This site on the divalent cation tolerance protein from Polynucleobacter posed a mixed chemical problem. A binder had to cover hydrophobic side chains, satisfy charges of both signs nearby, and find hydrogen bond partners for exposed backbone. All structures and changes in binding described here came from computational prediction, not from experiment.

Target sequence: MDSIYLLITTVASAEEAKNLAQKTVENGLAACAQVQATCHSVYKWQGKLESATEYPIHFKTNESKKCALFQFIKEQHSYDVPEIISLKLDDVDPMYATWLNAQLATK

Starting antibody Fv: VH: EVQLVQSGAEVKKPGESLRISCKGSGYTFTNHSIEWVRQMPGKGLEWMGDIYPGISFTNYSPSFQGHVTISADKSISTAYLQWSSLKASDTAMYYCARKSTTGRRTFAYWGQGTLVTVSS VL: DIVMTQTPLSLPVTPGEPASISCKSSQSLLLSARNTDQLTWYLQKPGQSPQLLIYWASKRFSGVPDRFSGSGSGTDFTLKISRVEAEDVGVYYCQNSLEYPFTFGQGTKLEIK

The two are predicted to dock like this:
């Protein structure tokens, strides 16, 4: 069974978040995509302290789909330098892992 | 370097089918969407839709939804624009384009255009 | 759909003189998380494919002469040419780059009189 990953991005609107979550699941890139509550982001951008309300999205995927998911999110994303990061999951409930890998099986 | 090379001009009659092509080179074809833009004779540019070839994911302009089919064959790095039944109003120049990595969602790379003429 | 409206539609100019083109969008083009206006300008020279001039309302694309400048924010944008040259002849288009569908303005035909 493939290793399982949590992939995270943030977007600027609720509609963008819902559309991206739906498209990634429908196209077999993620088994699950969870639009989070908004966050207040603070960062420096082009030498200036900025703040924004953003919509985090959490994707559950596996090793075989991770790179395809990353590239799809990157191409669809509205930001010039988007947050797109992944974490390999150390422990996953076996039944959840089985379900997840079944959702992502190519056919 | 990124290049988009389109198929040659077409002369067709109303009711005929047509597929025109756009071949991408100089980049990883499956990682970048191909945009289609129509320009009717003497008129402006109109975004028709795009395809992300990695998973054949398409977006259509509402004005073109159901009127054309956008597809790709990633094994030969080629995107397609297709009509099942051409109309005289489909007479136009058709461009393919690819988004910039610098300006994000801006079209930095353009094909040379394919002139489609539909007349009885 | 975001409607892009250009004025004027035709712009005859004497060589060496400035030119100014207005583009107005029906909705704000500001990407608030990046504080960038997602407005793009293209030039289509006679018989050629369009070429990218300006992105993010005011940034010149690589190789674009500095006589071209973009300005504006929100819904009101302007492309200026400080001194028009013969090679600047063609049709100028603004485009919504914020969200699908990526709509274009009607075009402004710049020609030498």
């Amino acid at each position: 069974m493939d290793s399982i990953y949590l992939l995270i991005t943030t977007v600027a609107s609720a509609e963008e978040a819902k559309n991206l979550a739906q498209k990634t699941v429908e196209n077999g890139l993620a088994a699950c995509a969870q639009v989070q509550a908004t966050c207040h982001s603070v960062y420096k951008w082009q030498g200036k302290l900025e703040s924004a309300t953003e919509y985090p999205i959490h994707f559950k995927t596996n090793e075989s789909k991770k790179c395809a998911l990353f590239q799809f999110i990157k191409e669809q994303h509205s930001y010039d330098v988007p947050e797109i990061i992944s974490l390999k999951l150390d422990d996953v409930d076996p039944m959840y892992a089985t379900w997840l890998n079944a959702q992502l099986a190519t056919k | 370097e990124v290049q988009l090379v389109q198929s040659g001009a077409e002369v067709k009659k109303p009711g005929e089918s047509l597929r025109i092509s756009c071949k991408g080179s100089g980049y990883t074809f499956t990682n970048h969407s191909i945009e289609w833009v129509r320009q009717m004779p003497g008129k402006g540019l109109e975004w028709m839709g795009d395809i992300y070839p990695g998973i054949s994911f398409t977006n259509y302009s509402p004005s073109f939804q159901g009127h054309v089919t956008i597809s790709a064959d990633k094994s030969i790095s080629t995107a397609y624009l297709q009509w099942s039944s051409l109309k005289a109003s489909d007479t136009a120049m058709y461009y393919c384009a690819r988004k910039s990595t610098t300006g994000r969602r801006t079209f930095a790379y353009w094909g040379q255009g394919t002139l489609v003429t539909v007349s009885s | 759909d975001i409607v892009m409206t250009q004025t004027p539609l035709s712009l005859p100019v004497t060589p060496g003189e400035p030119a100014s083109i207005s583009c107005k969008s029906s909705q704000s083009l500001l990407l608030s998380a990046r504080n960038t206006d997602q407005l793009t300008w293209y030039l289509q020279k006679p018989g050629q494919s369009p070429q990218l001039l300006i992105y993010w309302a005011s940034k010149r694309f690589s190789g674009v002469p500095d006589r071209f400048s973009g300005s504006g924010s929100g819904t009101d944008f302007t492309l200026k040419i400080s001194r028009v040259e013969a090679e600047d002849v063609g049709v100028y288009y603004c485009q919504n780059s914020l969200e699908y569908p990526f709509t274009f303005g009607q075009g402004t035909k710049l020609e030498i009189k």

Binder residues are marked HC (heavy chain) or LC (light chain) and numbered sequentially along each chain; unmarked residues belong to the target. Initially, HC loops covered the helical surface around Phe72 and Glu75, while LC loops met Tyr79 and Asp80. Each variant was built on the best design so far, called the parent.

## Variant 1

HC p.Arg104Thr came with LC p.Leu31Met, p.Ala33Pro and p.Arg34Ser. All four original residues touched Tyr79, and LC Arg34 also formed a salt bridge with Asp80. The predicted outcome was a large loss of affinity. No reliable pose emerged, so the cause could not be assigned.

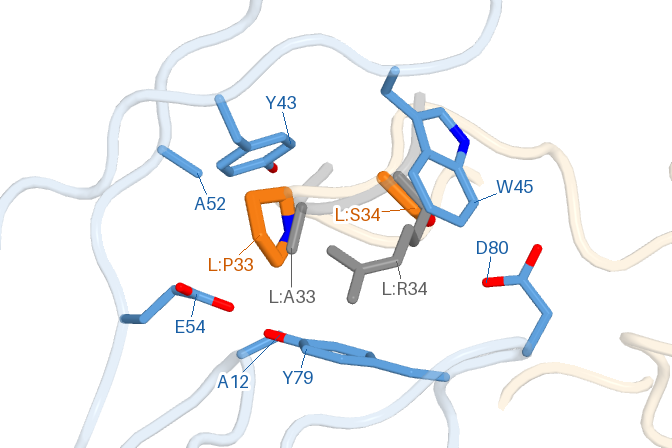
LC p.Arg34Ser and p.Ala33Pro overlaid on the parent's pose near Tyr79 and Asp80, with old side chains gray, new ones orange and target residues blue. The close-ups each come from a single predicted structure, whose polar contacts are dashed; the description keeps to bonds found in a majority of the models.

## Variant 2

HC p.Tyr52Arg and p.Phe57Asn replaced two rings lying against Phe72, while HC p.Arg104Glu and p.Arg105Lys replaced arginines bonded to target backbone. When these entered the parent, predicted binding was greatly weakened. The antibody could not be placed with confidence, perhaps because packing and hydrogen bonding were disturbed together.

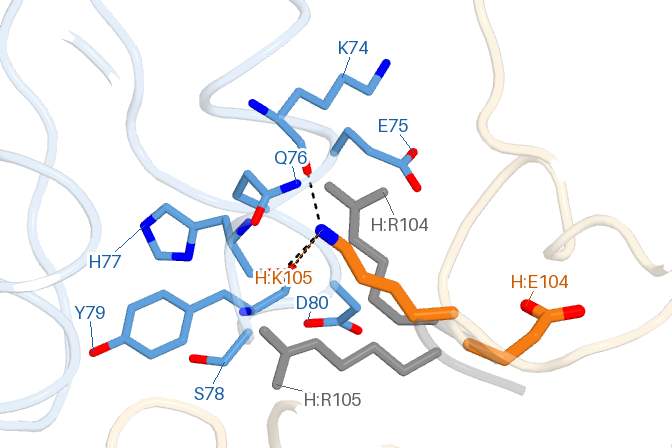
HC p.Arg105Lys and p.Arg104Glu beside the stretch from Lys74 to Asp80.

## Variant 3

HC p.Ser33Asn changed a CDR-H1 serine that hydrogen-bonded to Glu75. It was expected to strengthen the complex, and it was carried forward. Asparagine kept the backbone bond and packing with Glu75, but its side chain bonded to Gln76 instead. The longer amide probably reached a better partner; LC Ala33 also gained contact with Glu54.

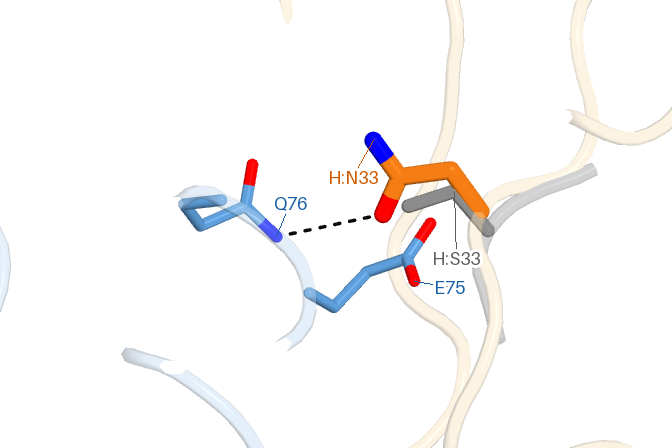
HC p.Ser33Asn with Glu75 and Gln76.

## Variant 4

HC p.Asn59Phe and p.Arg104Lys joined LC p.Leu31Ile and p.Tyr100Arg. The old residues contacted, respectively, Lys23, the Lys74 and Tyr79 backbone, Ser78 and Tyr79, and Gln76. The prediction was essentially no change in affinity, and the parent stayed. HC Phe59 lost Lys23, but the others kept their partners, with HC Lys104 adding the His77 backbone. Lysine apparently could stand in as a cationic donor.

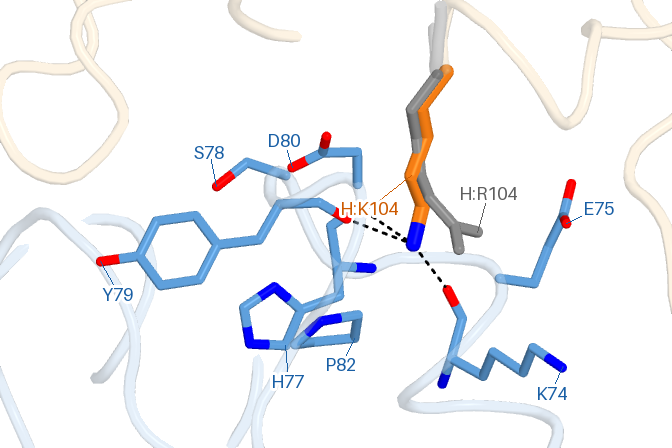
HC p.Arg104Lys near Lys74, His77 and Tyr79.

## Variant 5

HC p.His32Arg replaced a histidine that only grazed Glu75. Its introduction left modelled binding essentially unchanged, and it was not kept. Arginine formed a salt bridge with Glu75, but the cost of stripping water from both charges may have cancelled the benefit.

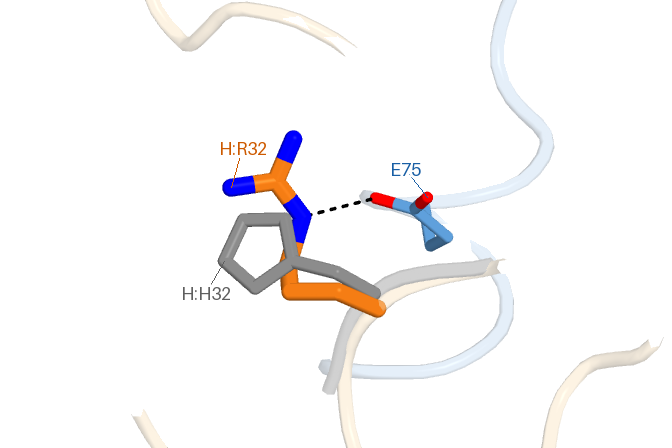
HC p.His32Arg beside Glu75.

## Variant 6

HC p.Asn59Leu removed a CDR-H2 amide bonded to Lys23. The complex was expected to remain about as stable, so the parent stood. Leucine merely brushed Lys23, suggesting, as in variant 4, that this hydrogen bond contributed little.

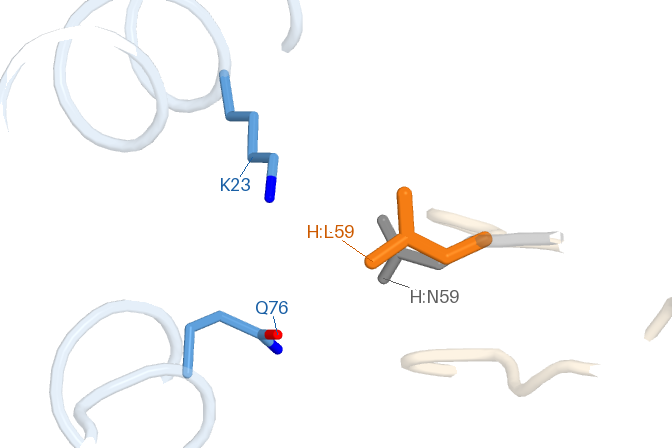
HC p.Asn59Leu near Lys23 and Gln76.

## Variant 7

HC p.Arg105Tyr changed a CDR-H3 residue that bonded to the Gln76 backbone and rested on Ser78. Predicted affinity was about the same, and the parent was retained. Tyrosine preserved both contacts and added His77 packing and a Ser78 backbone bond, while neighboring polar contacts rearranged. Positive charge seemed dispensable here.

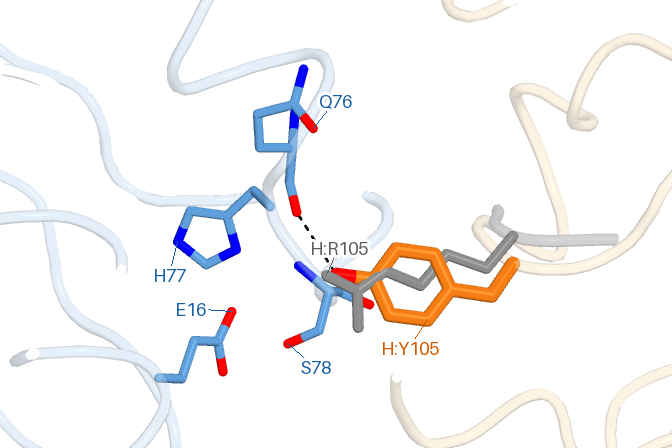
HC p.Arg105Tyr with Gln76, His77 and Ser78.

## Variant 8

HC p.Ile55Arg replaced a CDR-H2 isoleucine nestled against Asn27, Leu29 and Phe72. With this single mutation, computed binding was greatly weakened. No dependable pose remained, probably because this largely nonpolar patch could not accommodate a long, charged side chain.

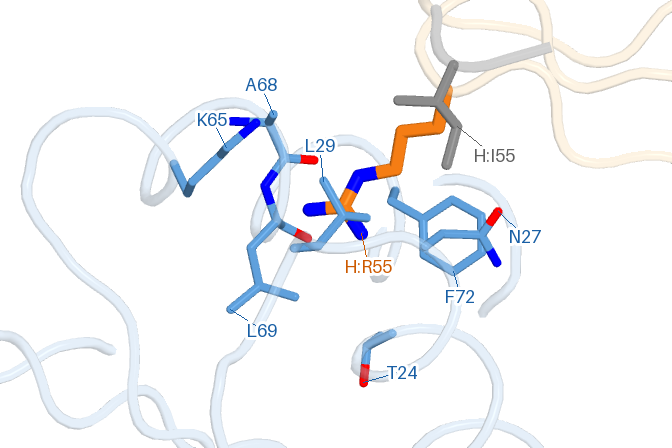
HC p.Ile55Arg overlaid on the parent's pose near Asn27, Leu29 and Phe72.

## Variant 9

HC p.Asn31Thr, p.Arg104Glu and p.Arg105Gln came with LC p.Leu31Thr. The asparagine had touched Gln71, the arginines target backbone, and the leucine Ser78 and Tyr79. The set was expected to weaken the complex severely. Gln71 contact survived, but both CDR-H3 positions lost their backbone bonds and LC Thr31 had no stable partner. Glutamate cannot donate hydrogen bonds to carbonyls and may also have been repelled by Asp80, although its effect was not isolated.

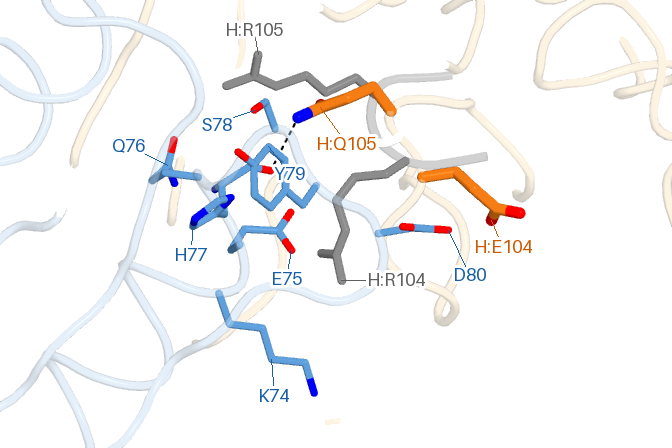
HC p.Arg104Glu and p.Arg105Gln along Lys74 to Asp80.

## Variant 10

HC p.Asn31His, p.Tyr52His and p.Ile55Glu altered residues covering Gln71, Phe72 and Leu29, while LC p.Arg34Val removed a partner of Trp45 and Asp80. The predicted result was a large drop in affinity. Without a trustworthy pose, charge beside Leu29 and loss of the salt bridge were only plausible explanations.

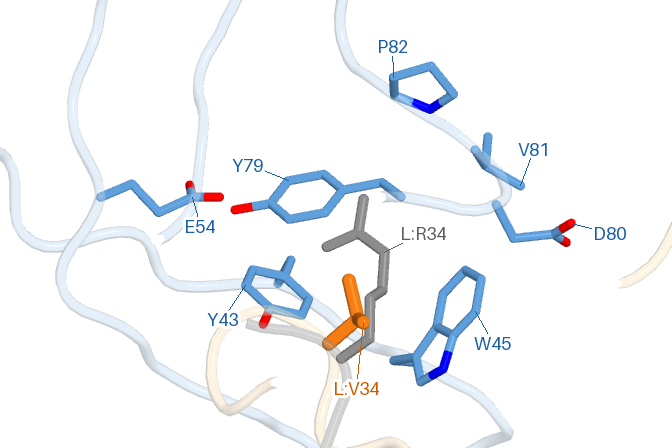
LC p.Arg34Val near Trp45, Tyr79 and Asp80.

## Variant 11

HC p.Tyr52Lys, p.Ile55Tyr and p.Phe57Leu changed three residues surrounding Phe72, and LC p.Arg34Ile replaced the arginine paired with Asp80. When they were introduced, predicted binding fell sharply. No convincing pose was found, possibly because two parts of the interface were disrupted at once.

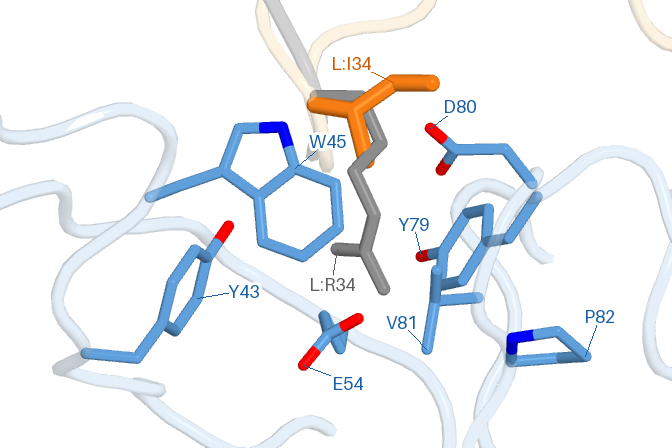
LC p.Arg34Ile overlaid on the parent's pose near Trp45, Tyr79 and Asp80.

## Variant 12

HC p.Asn31His changed a CDR-H1 residue resting on Gln71. It was expected to leave the complex about as strong, and was not adopted. Histidine added a hydrogen bond to Gln71, which perhaps only replaced one with water.

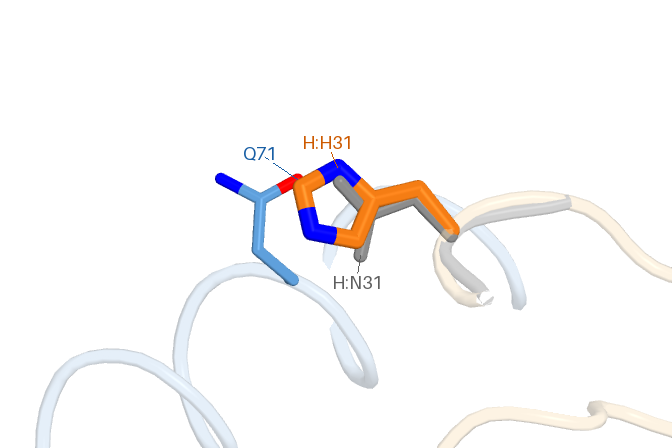
HC p.Asn31His beside Gln71.

## Variant 13

HC p.Phe57Asp replaced a CDR-H2 ring lying against Lys23 and Phe72. The predicted outcome was a gain of affinity, and this variant became the parent. Aspartate retained both contacts, formed a salt bridge with Lys23 and hydrogen-bonded to Asn27, while the HC Thr58 backbone also engaged Lys23. This polar rim of the hydrophobic patch apparently suited a carboxylate better than a ring.

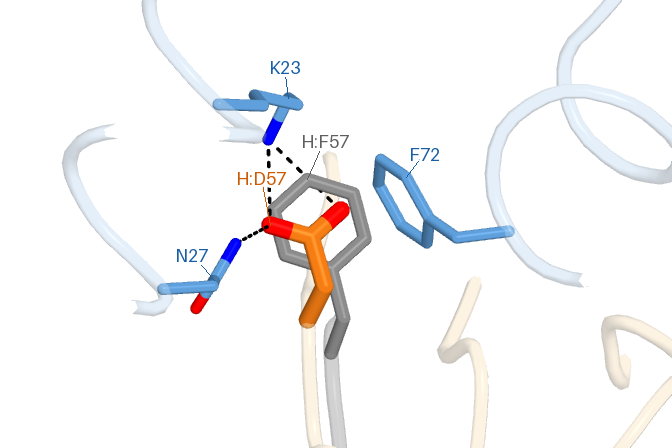
HC p.Phe57Asp with Lys23, Asn27 and Phe72.

## Variant 14

HC p.His32Arg, p.Tyr52Phe and p.Ile55Val were combined with LC p.Tyr100Pro. HC Tyr52 and HC Ile55 had flanked Phe72, whereas HC His32 and LC Tyr100 only skimmed Glu75 and Gln76, respectively. Together the mutations improved modelled binding, and all four were carried forward.

HC Arg32 took over the Glu75 salt bridge from HC Lys99, HC Phe52 added Gln71 packing, HC Val55 kept the isoleucine's partners, and LC Pro100 made no lasting contact. The fit against the helices may have improved, but no single mutation could be credited.

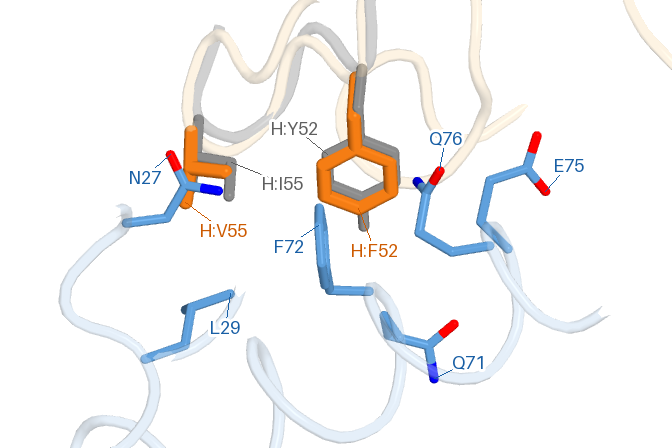
HC p.Tyr52Phe and p.Ile55Val near Leu29, Gln71, Phe72 and Glu75.

## Variant 15

HC p.Phe52Tyr, p.Asn59Trp and p.Lys99His changed residues at Phe72, Lys23 and, marginally, Glu75. They came with LC p.Ala33Met, whose alanine touched Tyr43, Glu54 and Tyr79. The combination was expected to weaken the complex greatly. Tryptophan reached Asn19, histidine bonded to Glu75 and methionine leaned on Tyr43, but packing was lost at Gln71, Glu75 and Ser78. Crowding was possible, though the contacts did not explain so large a loss.

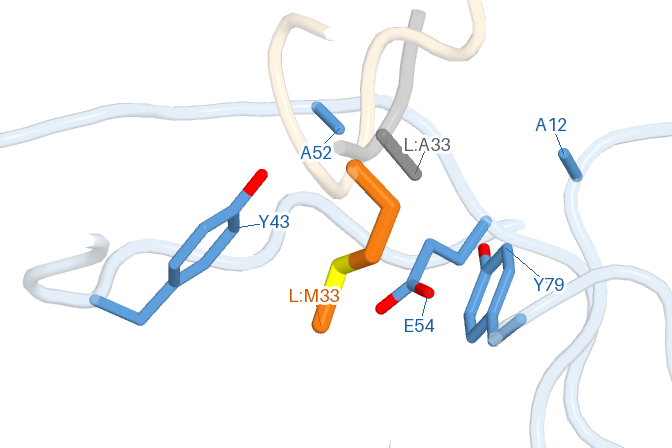
LC p.Ala33Met among Tyr43, Glu54 and Tyr79.

## Variant 16

HC p.Asn33Gln and p.Arg104Ile accompanied LC p.Leu31Arg and p.Ala33Tyr. The asparagine had bonded to Glu75 and Gln76, and the other three contacted Tyr79. A large loss of affinity was predicted. Glutamine preserved its contacts, but HC Ile104 made no bonds to target backbone, and the unchanged LC Arg34 lost Tyr79 and Val81. A missing donor and added bulk in CDR-L1 may both have contributed.

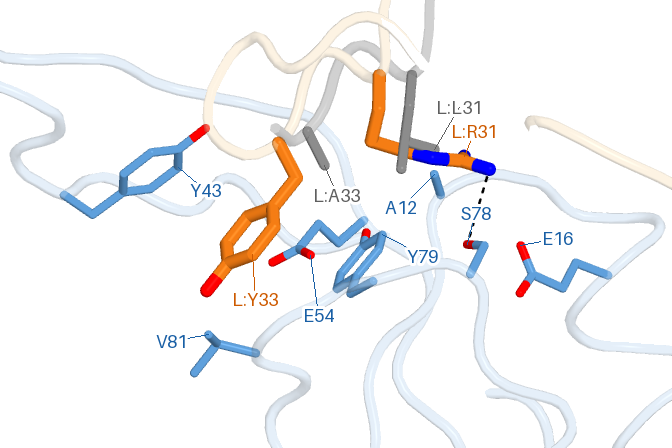
LC p.Ala33Tyr and p.Leu31Arg near Tyr43, Ser78 and Tyr79.

## Variant 17

HC p.Phe52Tyr alone restored the hydroxyl to a ring touching Gln71, Phe72 and Glu75. Its introduction left predicted binding essentially unchanged, and the parent stayed. Tyrosine traded Gln71 packing for a bond to the Phe72 backbone. Either ring seemed adequate, so this position alone probably explained neither variant 14 nor variant 15.

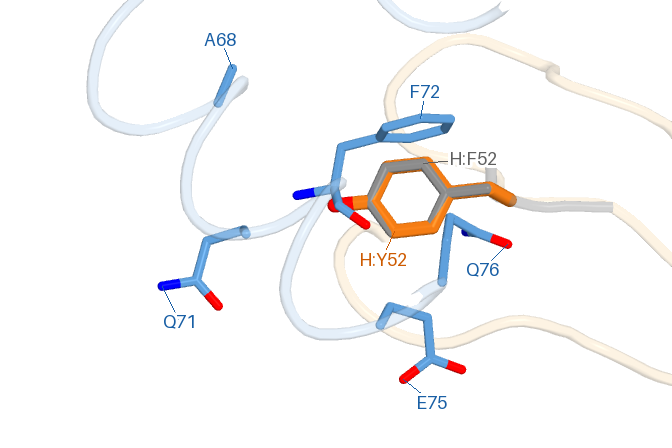
HC p.Phe52Tyr with Gln71, Phe72 and Glu75.

## The resulting design and its lessons

Variant 14 was the best overall, with a confidently modelled interface and far better predicted binding than the start. It carried HC p.His32Arg, p.Ser33Asn, p.Tyr52Phe, p.Ile55Val and p.Phe57Asp, plus LC p.Tyr100Pro.

Final sequence: VH: EVQLVQSGAEVKKPGESLRISCKGSGYTFTNRNIEWVRQMPGKGLEWMGDIFPGVSDTNYSPSFQGHVTISADKSISTAYLQWSSLKASDTAMYYCARKSTTGRRTFAYWGQGTLVTVSS VL: DIVMTQTPLSLPVTPGEPASISCKSSQSLLLSARNTDQLTWYLQKPGQSPQLLIYWASKRFSGVPDRFSGSGSGTDFTLKISRVEAEDVGVYYCQNSLEPPFTFGQGTKLEIK

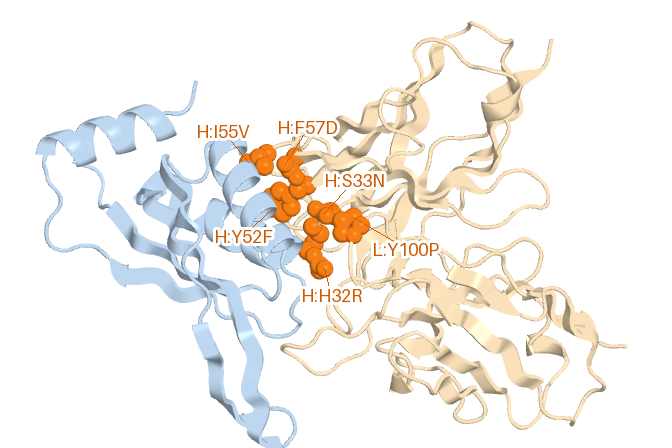
The final complex, with the target pale blue, the binder pale orange and side chains differing from the start as orange spheres.

The predictions favored a hydrophobic center with a polar rim: phenylalanine or tyrosine at HC 52 and valine or isoleucine at HC 55 covered Phe72 and Leu29. Aspartate at HC 57, facing Lys23 and Asn27, and asparagine at HC 33, facing Glu75 and Gln76, each had support from a single mutation.

Around Tyr79 and Asp80, the predictions favored a cationic donor at HC 104, arginine at LC 34, a branched aliphatic residue at LC 31 and a small one at LC 33, although this evidence came from combined mutations. They argued against charge at HC 55 and, less directly, against losing either cation or crowding CDR-L1. Extra polar contacts at HC 31, 32 or 105 brought no predicted gain on their own.